The target was a HicB family protein from a Verrucomicrobiaceae bacterium.

Target sequence: MVMKTYILIIEGDAVSGYSAYFPDVLGCVTAGDSLDEIRRLAAEALALHLEGDTAPPARSLAEILADPEVASDLDGSELYVPVAYDAEQFAAA

Starting nanobody, numbered sequentially along the chain: QVQLVESGGGSVQAGGSLRLSCAASGYTDSIKWMGWFRQAPGKEREGVAALYTRSGRTYYADSVKGRFTVSLDNAKNTVYLQMNSLKPEDTALYYCAASLLLALNLYGSGSWDYWGQGTQVTVSA

In silico complex, binder last:
């Protein structure tokens, strides 16, 4: 079991709708109508995105916030959620 | 069922601009994401930009960030791709795509449900 924890950045609100992305897993996105829904869908999207692939490096929240490419997209209204991923869950398939 | 029709492709010199359009028709109320992909000769189809239709939030490939802008006109069910500061490496067949799923790989074509026929963009040095 090799666990990595990726930071999910959640944007929006219940009125406009939520969407979220992983700065360390490019192209892995979710959308949803509630925080519970988006957290669940994000974990599923992450697993499907990385299926059979080498899991990319996972940065801490502090490292992500220090990255100017990420910081330039933030407006201060975001939520940050750690999402665990078992990098070996598909190895036995 | 959804139909997507792209337009706006053409030839332009490096540094120039083009605006692509993608008109959606059919059962468009169920569309969650609209986006753009491109495929250069001999290369795999790659994601360029995507938009979540409810919030208007947009996401871009690193190679086009700052140069391309995706937007949606809800009244016309039309998504646009404004392409500025074009480079020869942007030459490709550009496809509009739509997804009914909330969770997807924006840059991988396998999670997108509907596709247009493509419109050619050619950027000369």
């Amino acid at each position: 079991m090799v666990m990595k924890t990726y930071i999910l950045i959640i944007e929006g609100d219940a009125v406009s709708g939520y969407s979220a992305y992983f700065p360390d897993v490019l192209g892995c996105v979710t959308a949803g109508d509630s925080l519970d829904e988006i957290r669940r869908l994000a974990a599923e999207a992450l697993a499907l995105h990385l299926e059979g692939d080498t899991a990319p490096p996972a940065r801490s929240l502090a490292e992500i916030l220090a990255d100017p490419e990420v910081a330039s997209d933030l407006d201060g209204s975001e939520l940050y959620v750690p999402v665990a991923y078992d990098a070996e869950q598909f190895a036995a398939a | 069922q959804v139909q997507l029709v792209e337009s706006g492709g053409g030839s332009v010199q490096a540094g120039g601009s083009l605006r692509l359009s993608c008109a959606a028709s059919g059962y468009t109320d169920s569309i969650k994401w609209m986006g753009w992909f491109r495929q250069a000769p001999g290369k795999e189809r790659e994601g360029v930009a995507a938009l979540y239709t409810r919030s208007g939030r947009t996401y871009y490939a690193d190679s086009v960030k700052g140069r391309f802008t995706v937007s949606l006109d809800n009244a016309k069910n039309t998504v646009y791709l404004q392409m500025n500061s074009l480079k020869p490496e942007d030459t490709a067949l550009y496809y509009c795509a739509a997804s009914l799923l909330l969770a997807l790989n924006l840059y991988g074509s396998g999670s997108w449900d509907y596709w247009g026929q493509g419109t050619q963009v050619t950027v000369s040095a």

All structures and binding effects described here were model predictions, and experiments might show something different.

The first candidate introduced R54F/Y59F/Y107F into the nanobody. In CDR2, R54 formed a salt bridge with target D33 and hydrogen bonds to the A14 and V15 backbone, while Y59 hydrogen-bonded to target E11 and S19. In CDR3, Y107 lay against target L26 and G27. The candidate was predicted to bind more weakly. F107 kept its contacts, but F54 and F59 lost the polar interactions, which phenylalanine cannot supply and whose loss was the likely cost.

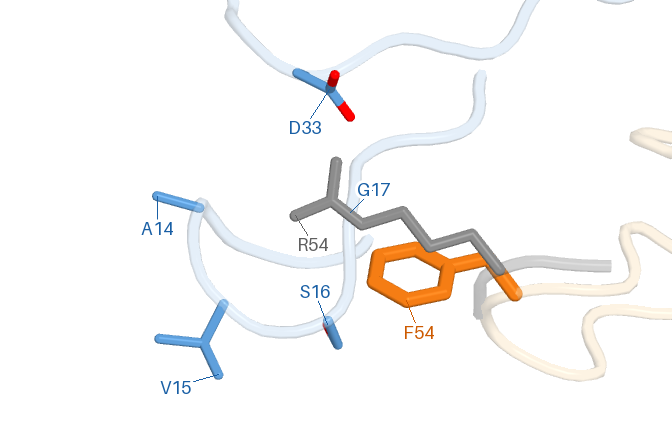
R54F near target A14, V15 and D33, with the old side chain in gray, the new one in orange and target residues in blue. Here and below, any dashes link polar atoms that lie close in one sampled model; the text goes by what most predictions agree on, which may be fewer bonds.

R54K/S55R/L104M again changed the partner of target D33, along with S55, which only grazed target S16, G17 and S19, and L104, which paired backbones with target V29. These mutations were predicted to strengthen binding, and the candidate became the parent sequence. K54 kept the salt bridge, and M104 kept the pairing. R55 extended across target E11, G12 and S16 to Y18, hydrogen-bonding to S19 and the G17 backbone. This broader contact probably outweighed the hydrogen bonds lost at binder positions 54 and 59, although no mutation was tested alone.

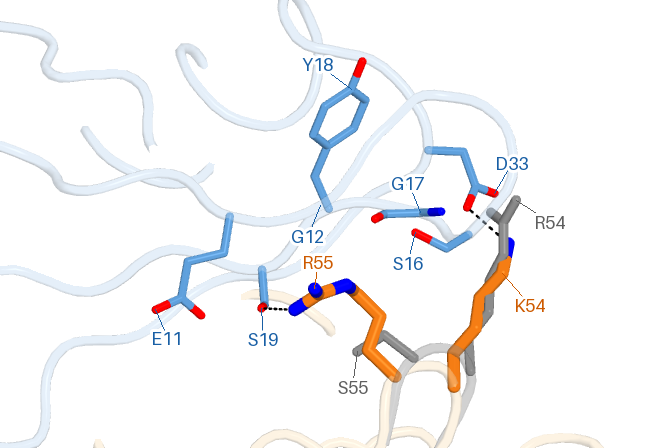
S55R and R54K beside target E11, G12, S16 to S19 and D33.

R55N/L102T/A103Y altered the new arginine and two CDR3 residues: L102, which contacted target A31 and L41, and A103, which touched target A45. The combination was predicted to weaken binding. T102 and Y103 kept those partners, but N55 scarcely reached the target, suggesting that asparagine was too short to replace arginine.

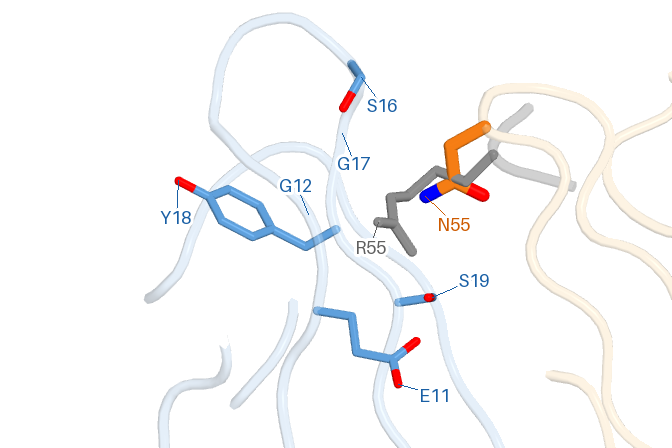
R55N with target E11, G12 and S16 to S19.

Y52F/K54T/R55Y was confined to CDR2, where Y52 rested on target S19 and A31, K54 paired with target D33 and R55 covered the loop around target G17. This candidate was predicted to bind much more weakly and could not be placed reliably on the target. Removing two positive charges beside acidic target residues was a plausible cause.

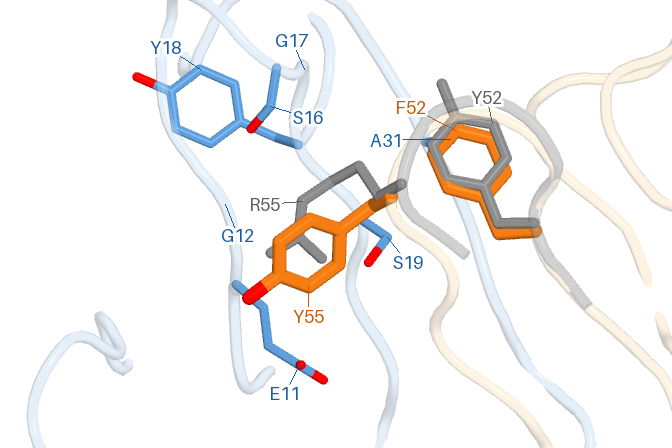
R55Y and Y52F near target E11, S16 to S19 and A31.

The next candidate, W33V/Y59F/Y107N, changed three aromatic residues. W33 in CDR1 touched target V29, Y59 touched target Y21 and V29, and Y107 covered target L26 and G27. It was predicted to bind far more weakly, with no dependable binding mode. Valine and asparagine probably offered too little surface to cover this nonpolar patch.

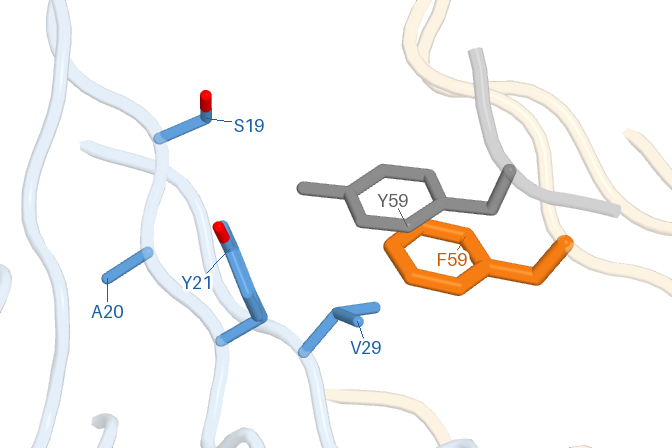
Y59F beside target S19, Y21 and V29.

In L102F/A103D/L106Q, the original residues met target A31 and L41, A45, and G27 and V29, respectively. The mutations were predicted to weaken binding greatly, and the binder's position became uncertain. Aspartate and glutamine may have been too polar for these surroundings, though the bulk of F102 could also have contributed.

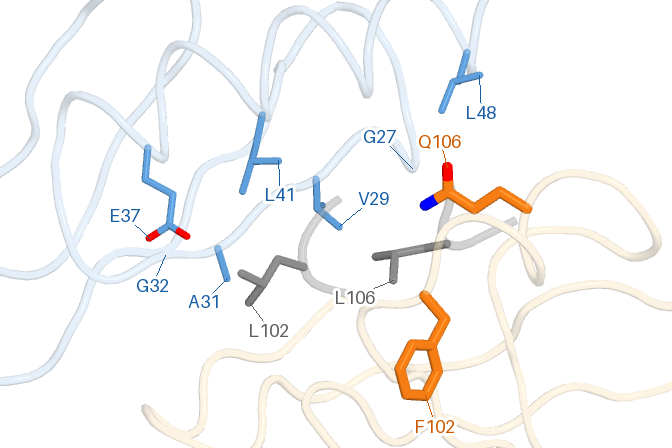
L102F and L106Q laid onto the parent's pose, near target G27, V29, A31 and L41.

K54Q/R55E/N105Q replaced the lysine paired with target D33, the arginine beside target E11 and an asparagine touching target H49. The result was predicted to bind much more weakly, and no reliable complex emerged. Neutralizing one charge and reversing the other probably left CDR2 poorly matched to the acidic surface.

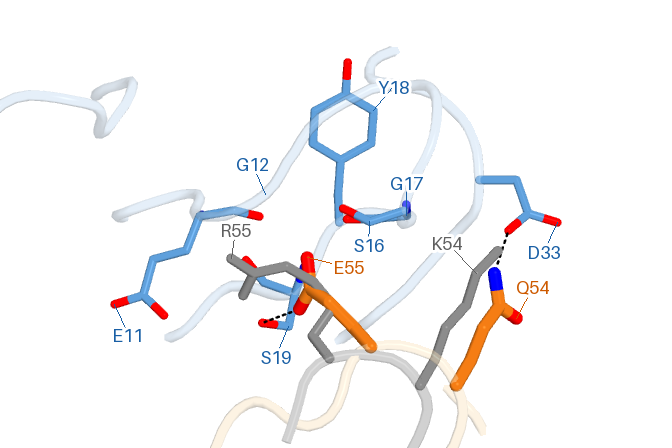
R55E and K54Q near target E11, G17, S19 and D33.

Y52F/L106V/Y107W involved the residues contacting target S19 and A31, G27 and V29, and L26 and G27, respectively. This set was predicted to weaken binding substantially. F52 and V106 retained their contacts, W107 lost target L26, and binder R55 shifted a hydrogen bond from target G17 to S16. These small changes did not readily explain so large an effect.

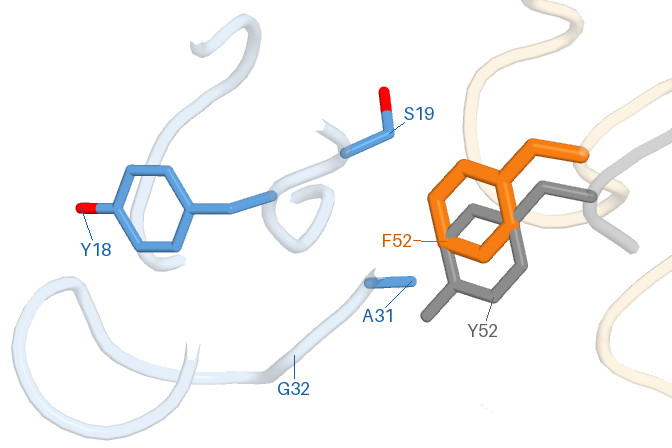
Y52F with target Y18, S19, A31 and G32.

Y52W/L102T/A103G enlarged the ring over target S19 and A31 and shortened the side chains facing target L41 and A45. The candidate was predicted to bind far more weakly and lacked a well-defined placement. Crowding by tryptophan, reduced nonpolar contact and a more flexible CDR3 were all possible causes.

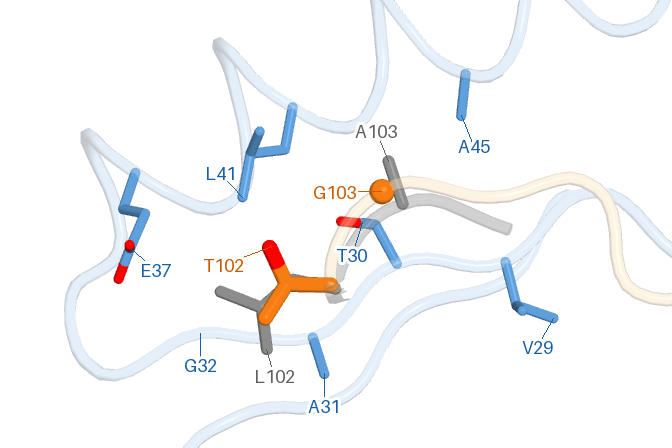
L102T and A103G laid onto the parent's pose, near target A31, L41 and A45.

L102F/M104I/N105L changed two residues whose backbones hydrogen-bonded to target A31 and V29, plus the neighbor of target H49. It was predicted to bind much more weakly. The backbone bonds persisted and F102 also reached target G32 and E37, but binder A103 and L106 lost contact with target A45 and V29, respectively. The new side chains may have disturbed the loop's fit despite the added contacts.

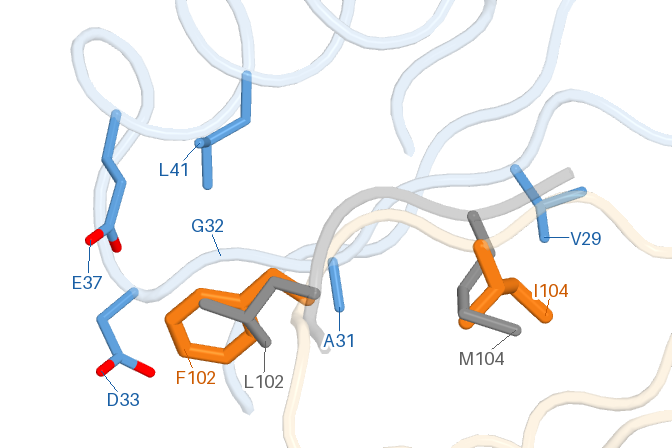
L102F and M104I along target V29, A31, G32, E37 and L41.

The single mutation T58A affected a CDR2 residue with no consistent target contact. It was predicted to leave binding essentially unchanged and was not retained. A58 likewise stayed clear of the target.

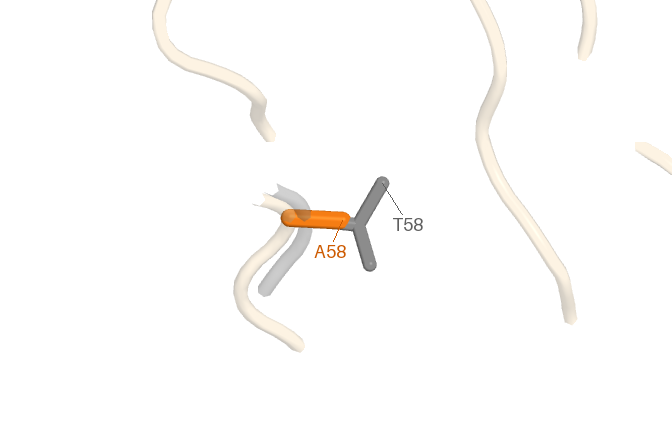
T58A, with no target residue close enough to be drawn.

R55N/Y59R/A103P replaced the residues lying over the target's G17 loop, its Y21 and V29, and its A45, respectively. Together they were predicted to weaken binding severely, leaving the complex poorly defined. Beyond shortening residue 55, they removed an aromatic contact and put proline within the CDR3 segment that paired with the target strand, either of which could have been costly.

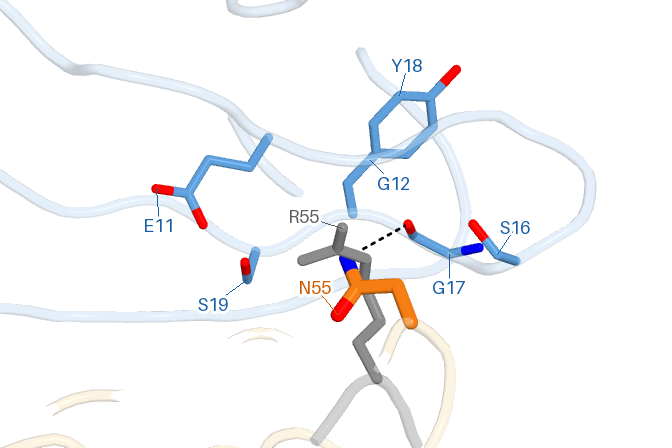
R55N near target E11, G12 and S16 to S19.

R57Y alone replaced the CDR2 arginine that formed a salt bridge with target E11. This candidate was predicted to bind much more weakly, and no trustworthy placement was found. Tyrosine cannot supply the positive charge, so the result pointed to that salt bridge as an important anchor.

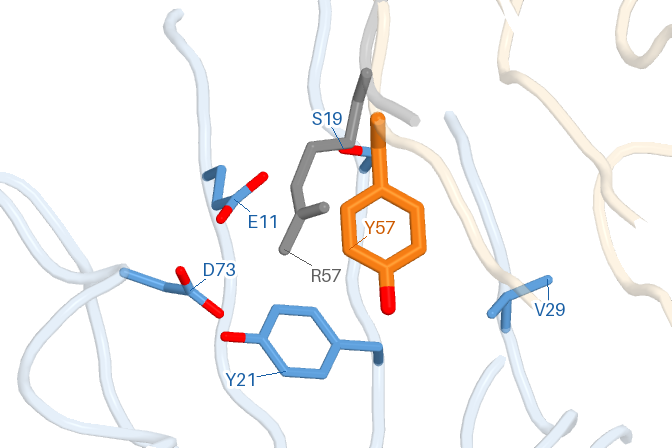
R57Y near target E11, S19, Y21 and D73.

N105I/L106I/Y107W modified the CDR3 stretch touching target H49, V29, G27 and L26. The mutations were predicted to weaken binding. The existing contacts remained and I105 added target L48, so the contacts did not explain the decline.

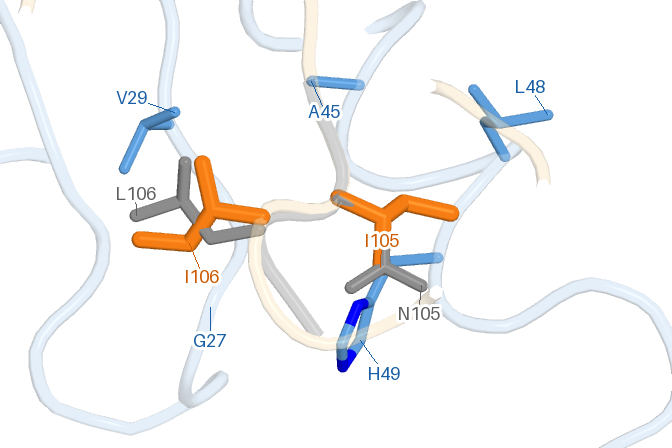
N105I and L106I beside target G27, V29, L48 and H49.

N105Y/L106A/Y107F changed the same stretch, with N105 at target H49, L106 at G27 and V29, and Y107 at L26 and G27. This candidate was predicted to bind more tightly and became the parent sequence. Y105 spanned target G27 and H49, A106 gave up V29 but kept its backbone bond to G27, and F107 held the tyrosine's contacts. Binder W33 gained target T30 and A31, while binder A103 traded target A45 for T30. A larger residue beside a smaller one may have seated the loop better, but their effects were not separated.

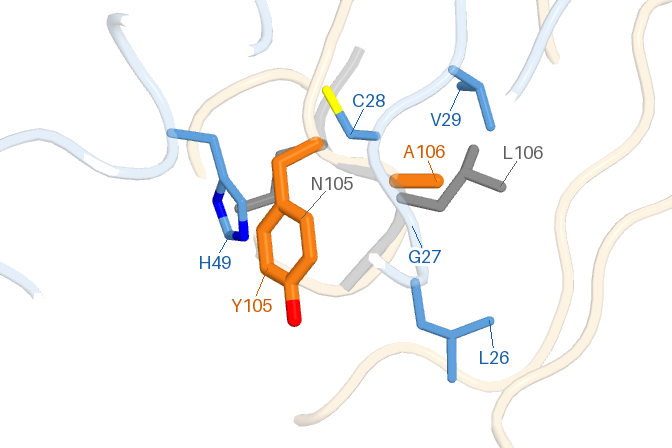
N105Y and L106A with target L26 to V29 and H49.

Y59K exchanged the ring resting on target Y21 and V29 for a flexible, charged side chain. The mutation was predicted to weaken binding sharply, and the binder could no longer be positioned with confidence. Even with target E11 nearby, a positive charge apparently could not substitute for tyrosine.

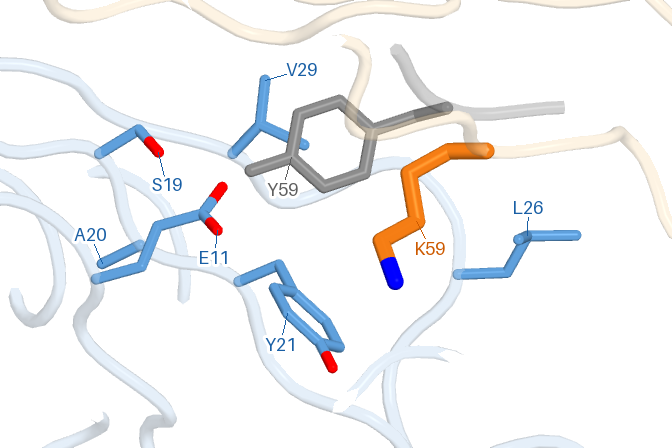
Y59K near target E11, S19, Y21 and V29.

R57A/L102I/F107L altered the partner of target E11 and the side chains contacting target A31 and L41, and L26 and G27. It was predicted to bind far more weakly. A57 lost the salt bridge and I102 the backbone bond to target A31, whereas L107 kept its contacts. The missing charge was a likely contributor, consistent with R57Y.

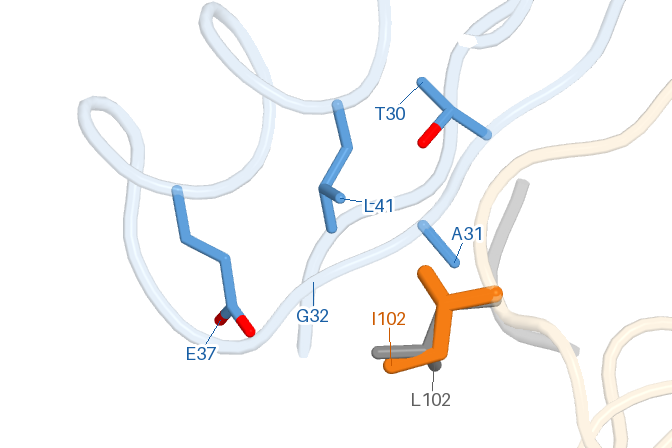
L102I beside target T30, A31, E37 and L41.

T58A was then tested in the current parent sequence, where T58 still had no consistent target contact. Here it was predicted to strengthen binding and was carried forward. A58 remained off the interface, but neighboring Y59 regained hydrogen bonds to target E11 and S19. Any benefit was probably indirect and, given the earlier neutral result, may have depended on the rest of the sequence.

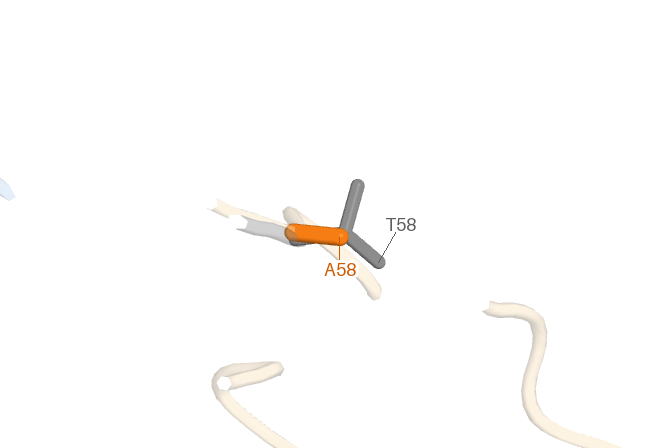
T58A, with no target residue within drawing range.

S111G changed a CDR3 residue that made no lasting contact with the target. The candidate was predicted to bind about as tightly as the parent sequence and was not kept. G111 made no contact either, and binder M104 lost side-chain contact with target V29 without evident cost.

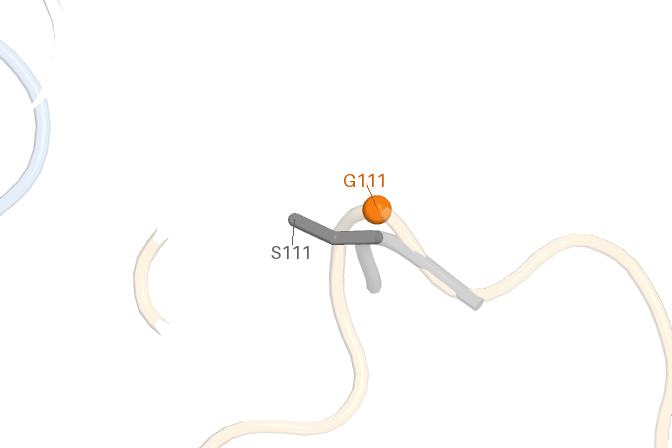
S111G, with no target residue near enough to show.

The best design overall carried R54K/S55R/T58A/L104M/N105Y/L106A/Y107F. It had a confidently modelled interface and was predicted to bind much more tightly than the starting nanobody.

Final sequence: QVQLVESGGGSVQAGGSLRLSCAASGYTDSIKWMGWFRQAPGKEREGVAALYTKRGRAYYADSVKGRFTVSLDNAKNTVYLQMNSLKPEDTALYYCAASLLLAMYAFGSGSWDYWGQGTQVTVSA

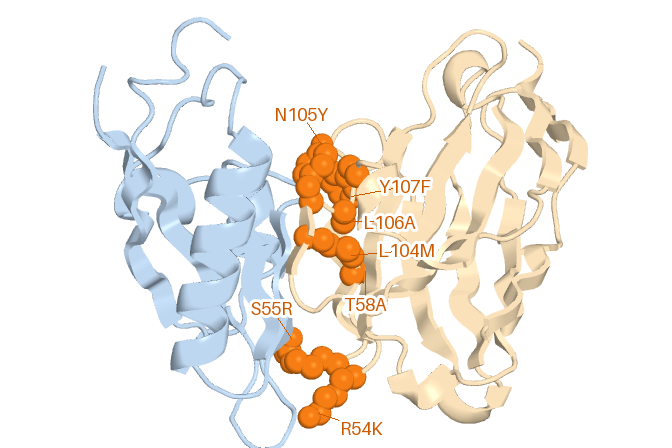
The final complex, with the target in pale blue, the binder in pale orange and side chains that differ from the start as orange spheres.

Against this target, the predictions favored a positively charged CDR2 facing the acidic residues: lysine or arginine at binder position 54 for target D33, a long arginine at 55 across the G17 loop, and arginine at 57 for E11. Framework K65 added a salt bridge to target D73. Aromatic residues covered the target strands, with W33 over V29 to A31, Y52 over S19 and A31, and Y59 over Y21 and V29, its hydroxyl within reach of E11 and S19.

In CDR3, the predictions favored backbone pairing of binder positions 102, 104 and 106 with target A31, V29 and G27. The preferred side chains were leucine at 102, alanine at 103, methionine or leucine at 104, and the combination of Y105, A106 and F107 near target H49, G27 and L26. The clearest changes to avoid, each tested alone, were R57Y and Y59K. Removing the positive charges at 54 and 55, replacing L102 or A103, and placing tryptophan at 107 were also disfavored, though only in combination with other mutations. Additional nonpolar contacts did not by themselves ensure tighter predicted binding.